# Substitutions in a minibinder directed at a Gemmatimonadota deaminase

The surface covered by the binder was a patch of β-strand, edged by loops and parts of helices, on a CMP/dCMP-type deaminase domain-containing protein from Gemmatimonadota. It presented valine and aromatic side chains alongside polar residues and exposed backbone. The binder was a 79-residue miniprotein. All structures and effects on binding described here were computed, not measured.

Target sequence: MAGNTHPLNLLPDGAEPDHSRIPLYEVYMRMAEELAKRSTCARLQVGTVVTDAQLENVVAIGYNGNAKGLPNRCDSAVPGSCGCIHSEVNALVKAPGSMRDKVVFVSSSPCVMCAKLMINSGITHVFFRRPYRDPSGIELLSTAGVTPVQYDRWEHEWR

Starting binder sequence: MLEELEFDPYDAESFIKFLRKIAKIYLKSKKESGKNQLYVSLKFYLSLRGVSLKKLGISKEDISPENVEKYIEIVKKYQ

Structure prediction before any mutation:
């Protein structure tokens, strides 16, 4: 029965578009920055995107904020008692736990606790835009076999 | 002593040092994680320079730390 078969109407070789395309890793970093705008944390706004190893699929997203169902604000003004869950944690809890070789894009470099969570979560790379003054999270990732990469220059600012 | 696994994606010398670290770790441990570390990093480095591994005829399955000198030559070509 031929009615259920439709041949692919593929354009021939050489028909590829000639416009430039924004690279997916730039899209993911810009996406992390847009997610940060949803943060309700008073101290710092951070967004996170988690992808597969091929950089082709987003498997989880997150931004820092209070736990679901709690007020959309910090728990306390006391330093260290904010109570907001970091964007990296919020993304990682949604990512498939058994999936290995995941890649993280985060708008600001991770703290030591988030770095430890990434080390245990099958993350191979952490792309970040803005470093914190304290590099301890970046240093821990690097020595534990998770490659941190500062990615802060786009096509117009890089040769 | 653990090797620091980071690189500056905008600097070919930094990336070449990273490639040598991956090869050194792999020769010592033979862990499959070296393959993915190399693949994602090399793909990103080349993508910043407008080059795809696919157009160079290199599939993900072809990526191996044993071929690090091949990748170093590619990096030198696309600085």
């Amino acid at each position: 029965m031929a009615g259920n078969t439709h041949p692919l109407n593929l354009l021939p070789d050489g028909a590829e578009p000639d416009h430039s395309r924004i690279p997916l890793y730039e899209v993911y970093m810009r996406m992390a920055e847009e997610l940060a705008k949803r943060s309700t944390c008073a101290r710092l706004q951070v967004g996170t995107v988690v992808t597969d190893a091929q950089l082709e699929n987003v498997v989880a997203i997150g931004y820092n904020g209070n736990a679901k169902g709690l007020p959309n604000r910090c728990d306390s003004a006391v330093p260290g008692s904010c109570g907001c869950i970091h964007s990296e944690v919020n993304a990682l809890v949604k990512a498939p736990g058994s999936m290995r070789d995941k890649v993280v894009f985060v708008s600001s470099s991770p703290c030591v606790m988030c770095a430890k969570l990434m080390i245990n979560s099958g993350i191979t790379h952490v792309f970040f835009r803005r470093p914190y003054r304290d590099p301890s999270g970046i240093e821990l990732l690097s020595t534990a076999g998770v490659t941190p990469v500062q990615y802060d220059r786009w096509e117009h600012e890089w040769r | 002593m653990l090797e620091e696994l980071e690189f500056d994606p905008y600097d070919a010398e930094s990336f070449i040092k990273f490639l040598r670290k991956i090869a050194k770790i792999y020769l010592k441990s033979k862990k499959e994680s070296g393959k993915n570390q190399l693949y994602v990093s090399l793909k990103f480095y080349l993508s910043l320079r407008g080059v795809s591994l696919k157009k160079l005829g290199i599939s993900k399955e072809d990526i191996s730390p044993e071929n690090v000198e091949k990748y170093i030559e590619i990096v030198k070509k696309y600085q």

In the starting model, the binder's second helix lay across target strand residues Val103, His125, Phe127, Val149 and Tyr151 and reached Tyr25 on a target helix. The binder's N-terminal loop followed the target from Ser142 to Arg153. Each step altered the running best, initially this starting design, and every substitution refers to the binder.

## 1. Phe18Val

Carrying Phe18Val, the binder was predicted to bind far worse than the starting design. Phe18, in its first helix, had rested against target Thr147, whereas the variant could not be placed reliably on the target. Valine is shorter and less suited to helices, so it may have both removed that contact and disturbed the fold.

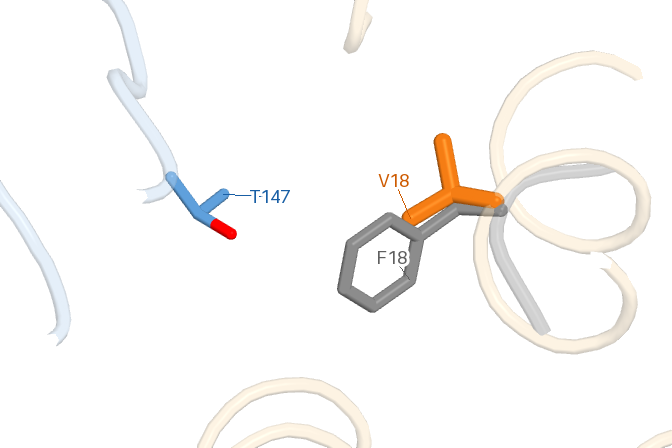
Phe18Val near target Thr147, with the variant laid onto the earlier pose, the old side chain in gray, the new in orange and the target in blue. These views use one predicted model apiece and draw its polar contacts as dashes; only those that persist from model to model count as bonds in the text.

## 2. Glu4Thr+Gln79Tyr

Once Glu4Thr+Gln79Tyr was introduced, the modelled interaction persisted essentially unaltered, and the pair was not retained. In the N-terminal loop, Glu4 had grazed target Ser142 and Thr143, while threonine grazed only Ser142. The binder's last residue made no lasting contact as either glutamine or tyrosine, so little changed at the interface.

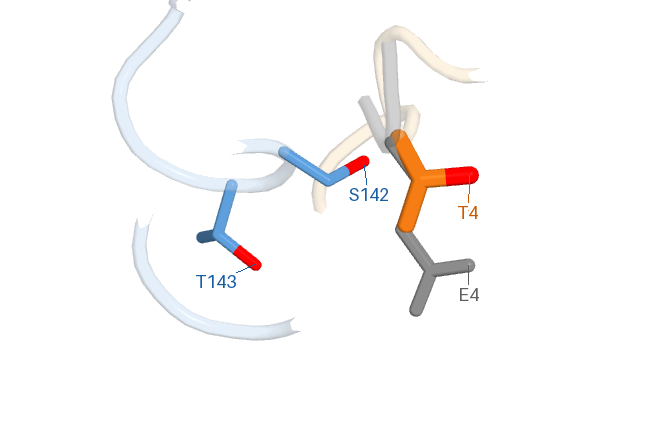
Glu4Thr beside target Ser142 and Thr143.

## 3. Leu2Ala+Ser47Met

With Leu2Ala+Ser47Met, the binder was predicted to bind more tightly, and it became the running best. Ser47, in the second helix, had touched target Tyr25 and hydrogen-bonded to it through the backbone; methionine lay against both Tyr25 and target Pro23. In the loop, alanine gave up the contact of Leu2 with target Thr143. Hydrogen bonds from binder Tyr10 and Lys43 to the backbone of target Arg153 and Gln54, respectively, also disappeared.

The longer, nonpolar methionine plausibly covered enough of the proline and tyrosine rings to outweigh these losses, although neither substitution was tested alone.

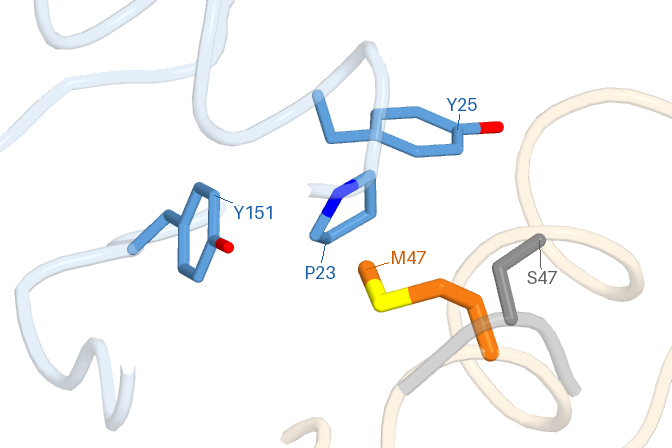
Ser47Met with target Pro23, Tyr25 and Tyr151.

## 4. Phe44Pro

Relative to the running best, Phe44Pro strongly disfavored complex formation in the prediction. Phe44 had projected from the second helix among target Tyr25, Phe127, Val149 and Tyr151, and without it no dependable binding arrangement emerged. Proline cannot fill such an aromatic site and lacks the amide hydrogen a helix needs, so both packing and helical structure probably suffered.

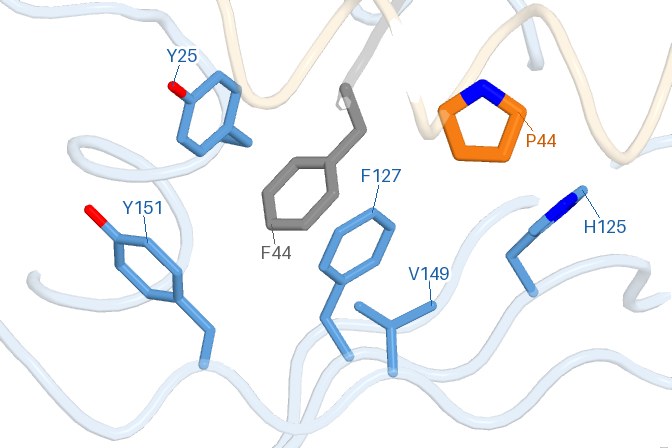
Phe44Pro among target Tyr25, His125, Phe127, Val149 and Tyr151.

## 5. Val40Gly

The Val40Gly variant was predicted to lose much of its affinity. Val40, a helical turn before Phe44, had nestled against target Tyr25, Val103, His125 and Phe127, with a backbone hydrogen bond to Tyr25. Glycine only skimmed His125. The binder also shifted, and its Leu5 lost contacts with target Ser142, Gly145 and Thr147, suggesting that the compact valine helped seat the whole binder.

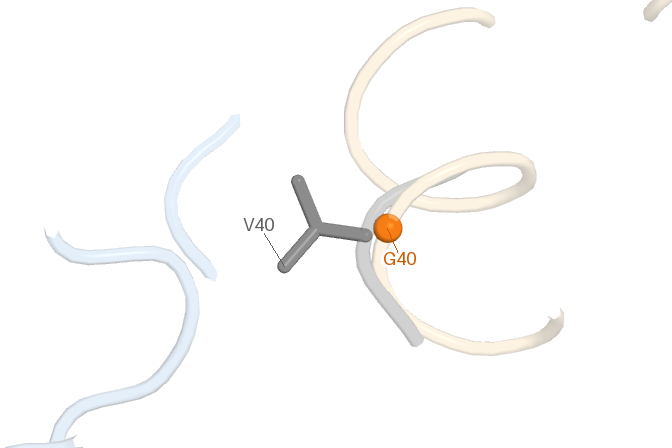
Val40Gly, with the old binder laid onto the new pose.

## 6. Phe7Met

Carrying Phe7Met, the binder was expected to bind far worse than the running best. Phe7, in the N-terminal loop, had covered target Thr147 and Val149, but the variant's position on the target was uncertain. Since methionine is also nonpolar, this strand surface seemed to call for the breadth and rigidity of a ring.

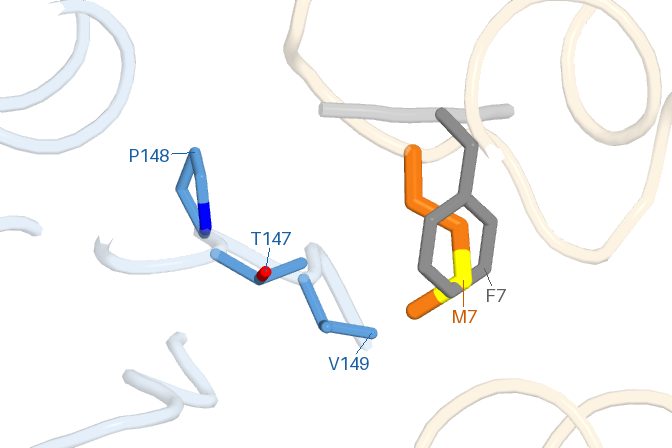
Phe7Met beside target Thr147, Pro148 and Val149.

## 7. Leu5Glu

Once Leu5Glu was introduced, the computed interaction weakened. Leu5 had leaned on target Gly145 while its backbone hydrogen-bonded to target Ser142 and Thr147. Glutamate kept none of these contacts, and neighboring binder Glu6 left target Pro148. Although glutamate has the same backbone groups, its preference for water may have drawn the loop away from the surface.

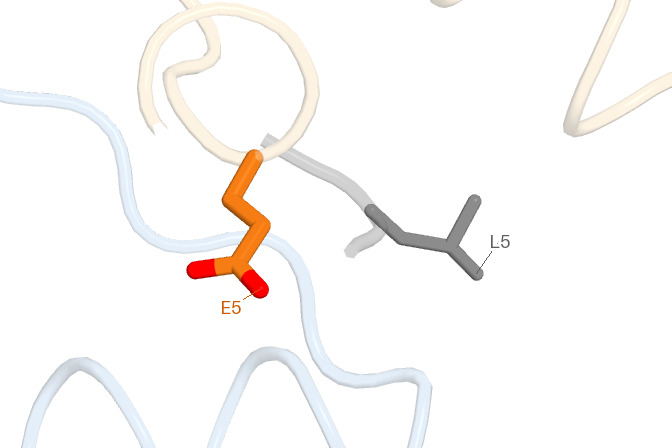
Leu5Glu, with the earlier binder superimposed on the new pose.

## 8. Leu5Met+Pro9Glu

With Leu5Met+Pro9Glu, the binder appeared in the prediction to bind far less tightly. Leu5 had engaged target Ser142, Gly145 and Thr147, and Pro9 had sat on target Val149; the variant gave no trustworthy complex. Replacing a rigid proline with a flexible, charged residue could have loosened the loop, but that effect could not be separated from the methionine's.

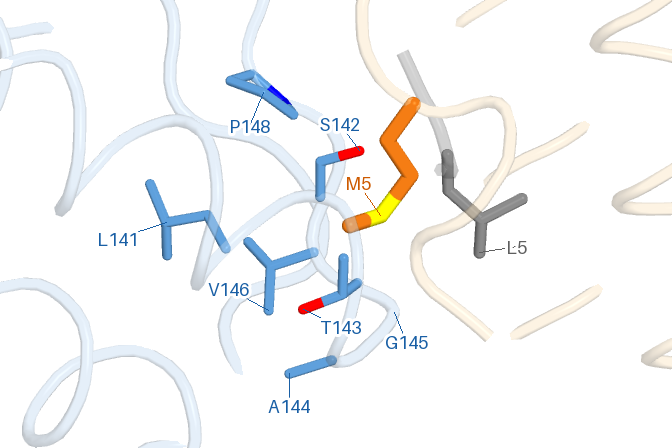
Leu5Met laid onto the earlier pose, near target residues including Ser142, Gly145 and Pro148.

## 9. Glu3Lys+Ile63Phe

Relative to the running best, Glu3Lys+Ile63Phe was computed to disfavor complex formation strongly. Both positions lay in loops. Glu3 had only brushed target Ser142 and Thr143, and lysine made no persistent contact, nor did either residue at position 63.

Elsewhere, binder Leu5 lost its backbone pairing with target Ser142, and binder Glu6 traded packing against that serine for a hydrogen bond. Target Tyr25 lost its bond to the backbone of binder Val40 but gained contact with binder Leu48, while binder Tyr10 regained its bond to target Arg153. These mixed changes did not explain so large a decline.

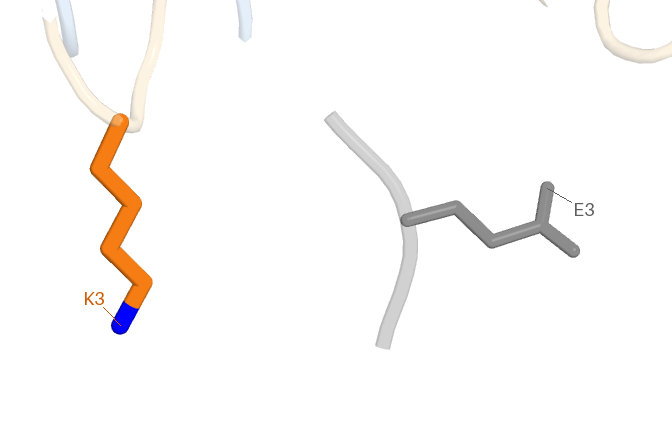
Glu3Lys, with the old binder overlaid on the new pose.

## 10. Tyr39Phe

The Tyr39Phe variant gained predicted affinity and became the running best. Tyr39, in the second helix, had made only glancing contact with target Ala53, whereas phenylalanine settled against Gln54 in the same target loop. The side chains differ only by a hydroxyl, and its removal may have let the ring approach without shielding a polar group from water.

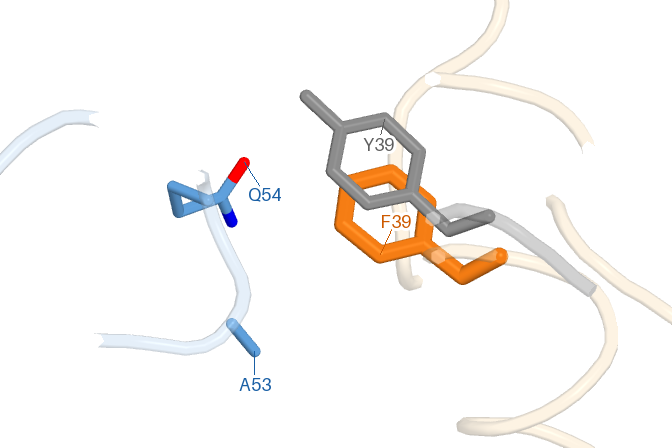
Tyr39Phe next to target Ala53 and Gln54.

## 11. Phe7Gln+Phe44Tyr

Carrying Phe7Gln+Phe44Tyr, the binder was predicted to bind far worse than the running best. Phe7 had lain on target Thr147 and Val149, and Phe44 against target Tyr25, Phe127 and Tyr151, but the variant had no well-defined placement. Losing the ring at position 7 could have sufficed, as in step 6, so tolerance of a hydroxyl at position 44 remained unknown.

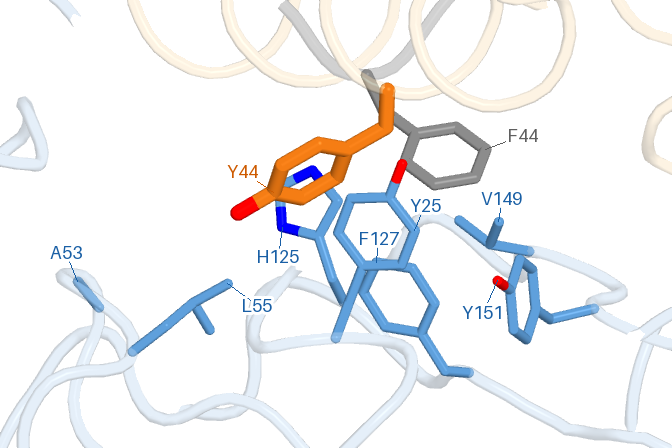
Phe44Tyr amid target residues including Tyr25, Phe127 and Tyr151.

## 12. Leu5Lys

Once Leu5Lys was introduced, the modelled interaction weakened greatly. As with glutamate, the loop residue lost its backbone bonds to target Ser142 and Thr147 and its contact with Gly145, and binder Glu6 parted from target Pro148. Because opposite charges caused the same detachment, loss of the nonpolar leucine was a likelier cause than a particular electrostatic repulsion.

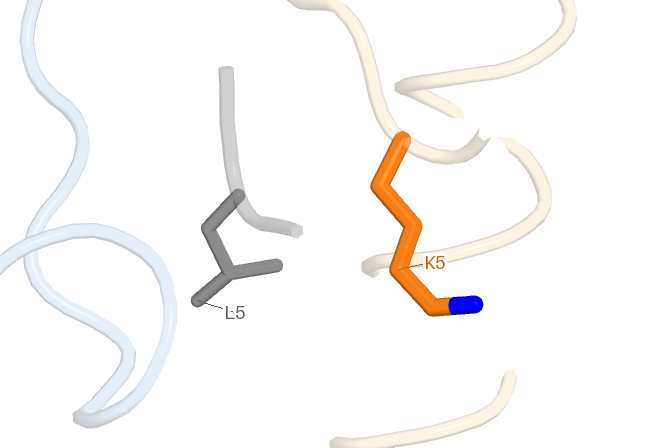
Leu5Lys, with the previous binder laid onto the new pose.

## 13. Leu48Tyr

With Leu48Tyr, the binder was expected to bind about as tightly as before, and leucine was kept. Leu48, late in the second helix, had touched target Tyr25. Tyrosine preserved that contact, added a backbone hydrogen bond to it and reached target Tyr151 and Glu155, while binder Tyr10 bonded to target Asp152. The wider footprint brought no clear benefit, for reasons the contacts did not reveal.

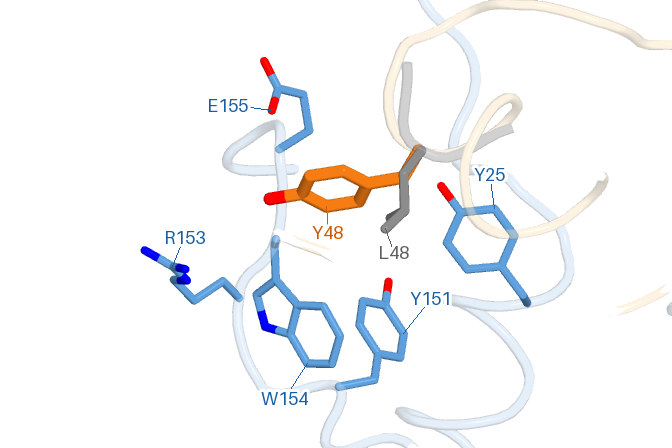
Leu48Tyr with target Tyr25, Tyr151, Arg153, Trp154 and Glu155.

## 14. Glu6Thr+Gln37Thr

Relative to the running best, Glu6Thr+Gln37Thr left predicted complex formation largely unaffected and was not carried forward. From the second helix, Gln37 had hydrogen-bonded to target His125 and Thr147 and to the backbone of Thr124 and Gly145. The shorter threonine engaged only His125, through packing and a backbone bond.

In the loop, Thr6 kept the contact of Glu6 with target Pro148 and added a bond to its backbone, while binder Leu5 lost its backbone pairing with target Ser142. Gains may have offset losses, or the glutamine's bonds may have been worth little more than bonds to water.

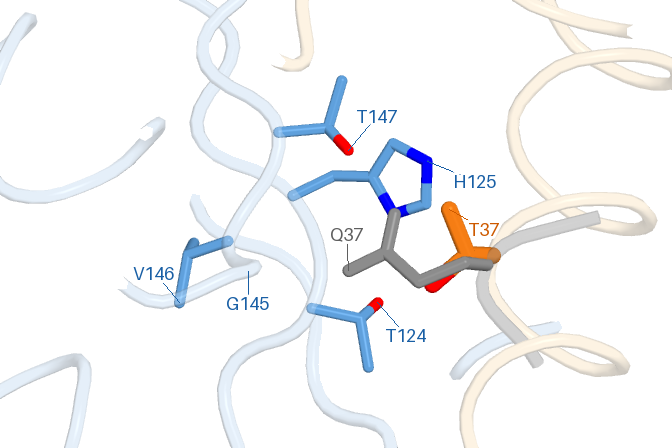
Gln37Thr near target Thr124, His125, Gly145, Val146 and Thr147.

## 15. Ser33Arg

The Ser33Arg variant was computed to gain affinity and became the running best. Ser33, in the second helix, had made no sustained contact with the target. Arginine lay along target Thr124 and hydrogen-bonded to the backbone of Ile123 and Gly145. Its length and its guanidinium group, a good donor to the exposed carbonyls of loops, probably accounted for the gain.

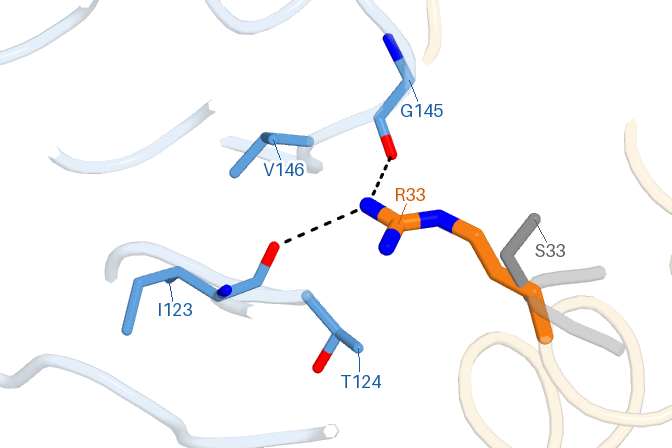
Ser33Arg with target Ile123, Thr124, Gly145 and Val146.

## 16. Lys43Asn

Carrying Lys43Asn, the binder was predicted to bind much like the running best, which was retained. In that design, Lys43 of the second helix had bonded to the backbone of target Gln54, touched Leu55 and formed a salt bridge with Glu56. Asparagine made none of these contacts, and binder Gln37 lost its bond to target His125. The lysine's interactions may have barely repaid the cost of desolvating and immobilizing it.

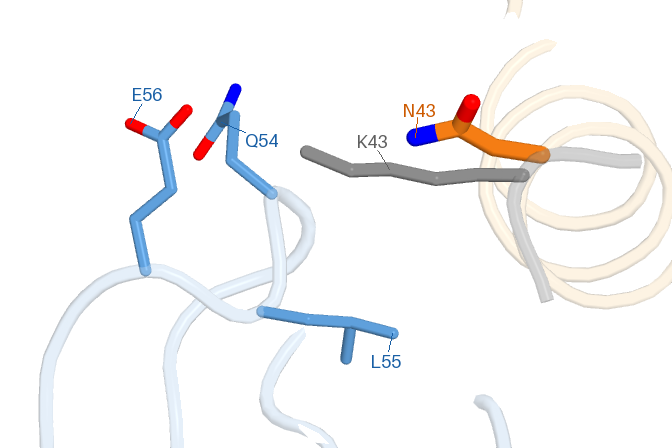
Lys43Asn beside target Gln54, Leu55 and Glu56.

## 17. Ala2Lys

Once Ala2Lys was introduced, the computed interaction remained about the same, and alanine was kept. Neither side chain held a stable contact with the target, consistent with a loop position that faced solvent and could accommodate a charge.

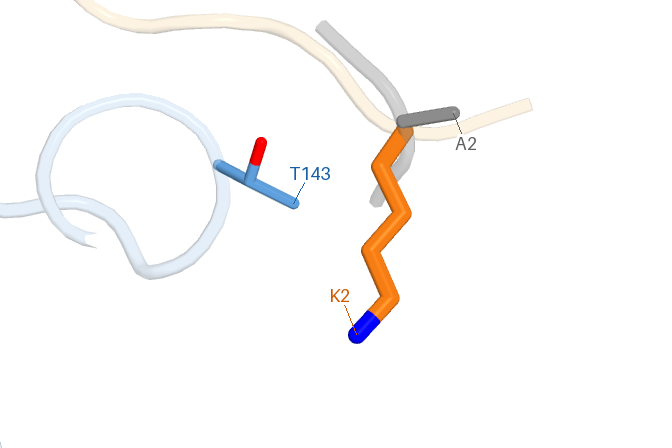
Ala2Lys near target Thr143.

## The resulting design and the target's preferences

The best design overall came from step 15 and carried Leu2Ala+Ser33Arg+Tyr39Phe+Ser47Met. It was predicted to bind far better than the starting design, and its interface was modelled with confidence.

Final binder sequence: MAEELEFDPYDAESFIKFLRKIAKIYLKSKKERGKNQLFVSLKFYLMLRGVSLKKLGISKEDISPENVEKYIEIVKKYQ

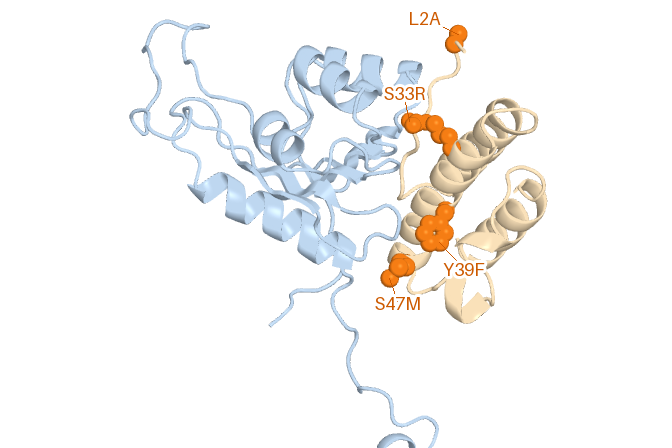
The whole final complex, with the target in pale blue, the binder in pale orange and the side chains that differ from the start as orange spheres.

The predictions favored a nonpolar center on the binder's second helix, with a compact valine at position 40 over target Val103, His125 and Phe127, and phenylalanine at 44 among target Tyr25, Phe127 and Tyr151. Alongside it they favored leucine at 5, holding the loop by target Ser142 and Gly145, and phenylalanines at 7 and 18 around target Thr147.

At the margins they favored arginine at 33, reaching the target's loop backbone, and phenylalanine at 39, against target Gln54. Methionine at 47, against target Tyr25, was also favored, though tested only together with alanine at 2. Binder positions 2, 43 and 48 tolerated the single substitutions tried, as did 4 with 79 and 6 with 37 in pairs, so gaining or losing contacts was not in itself a reliable guide.

The predictions argued against a charge at position 5, removal of the rings at 7 or 18, glycine at 40, proline at 44, and the combination Glu3Lys+Ile63Phe. Overall, they favored preserving the close-fitting nonpolar side chains while extending the binder's reach at the edges of the site.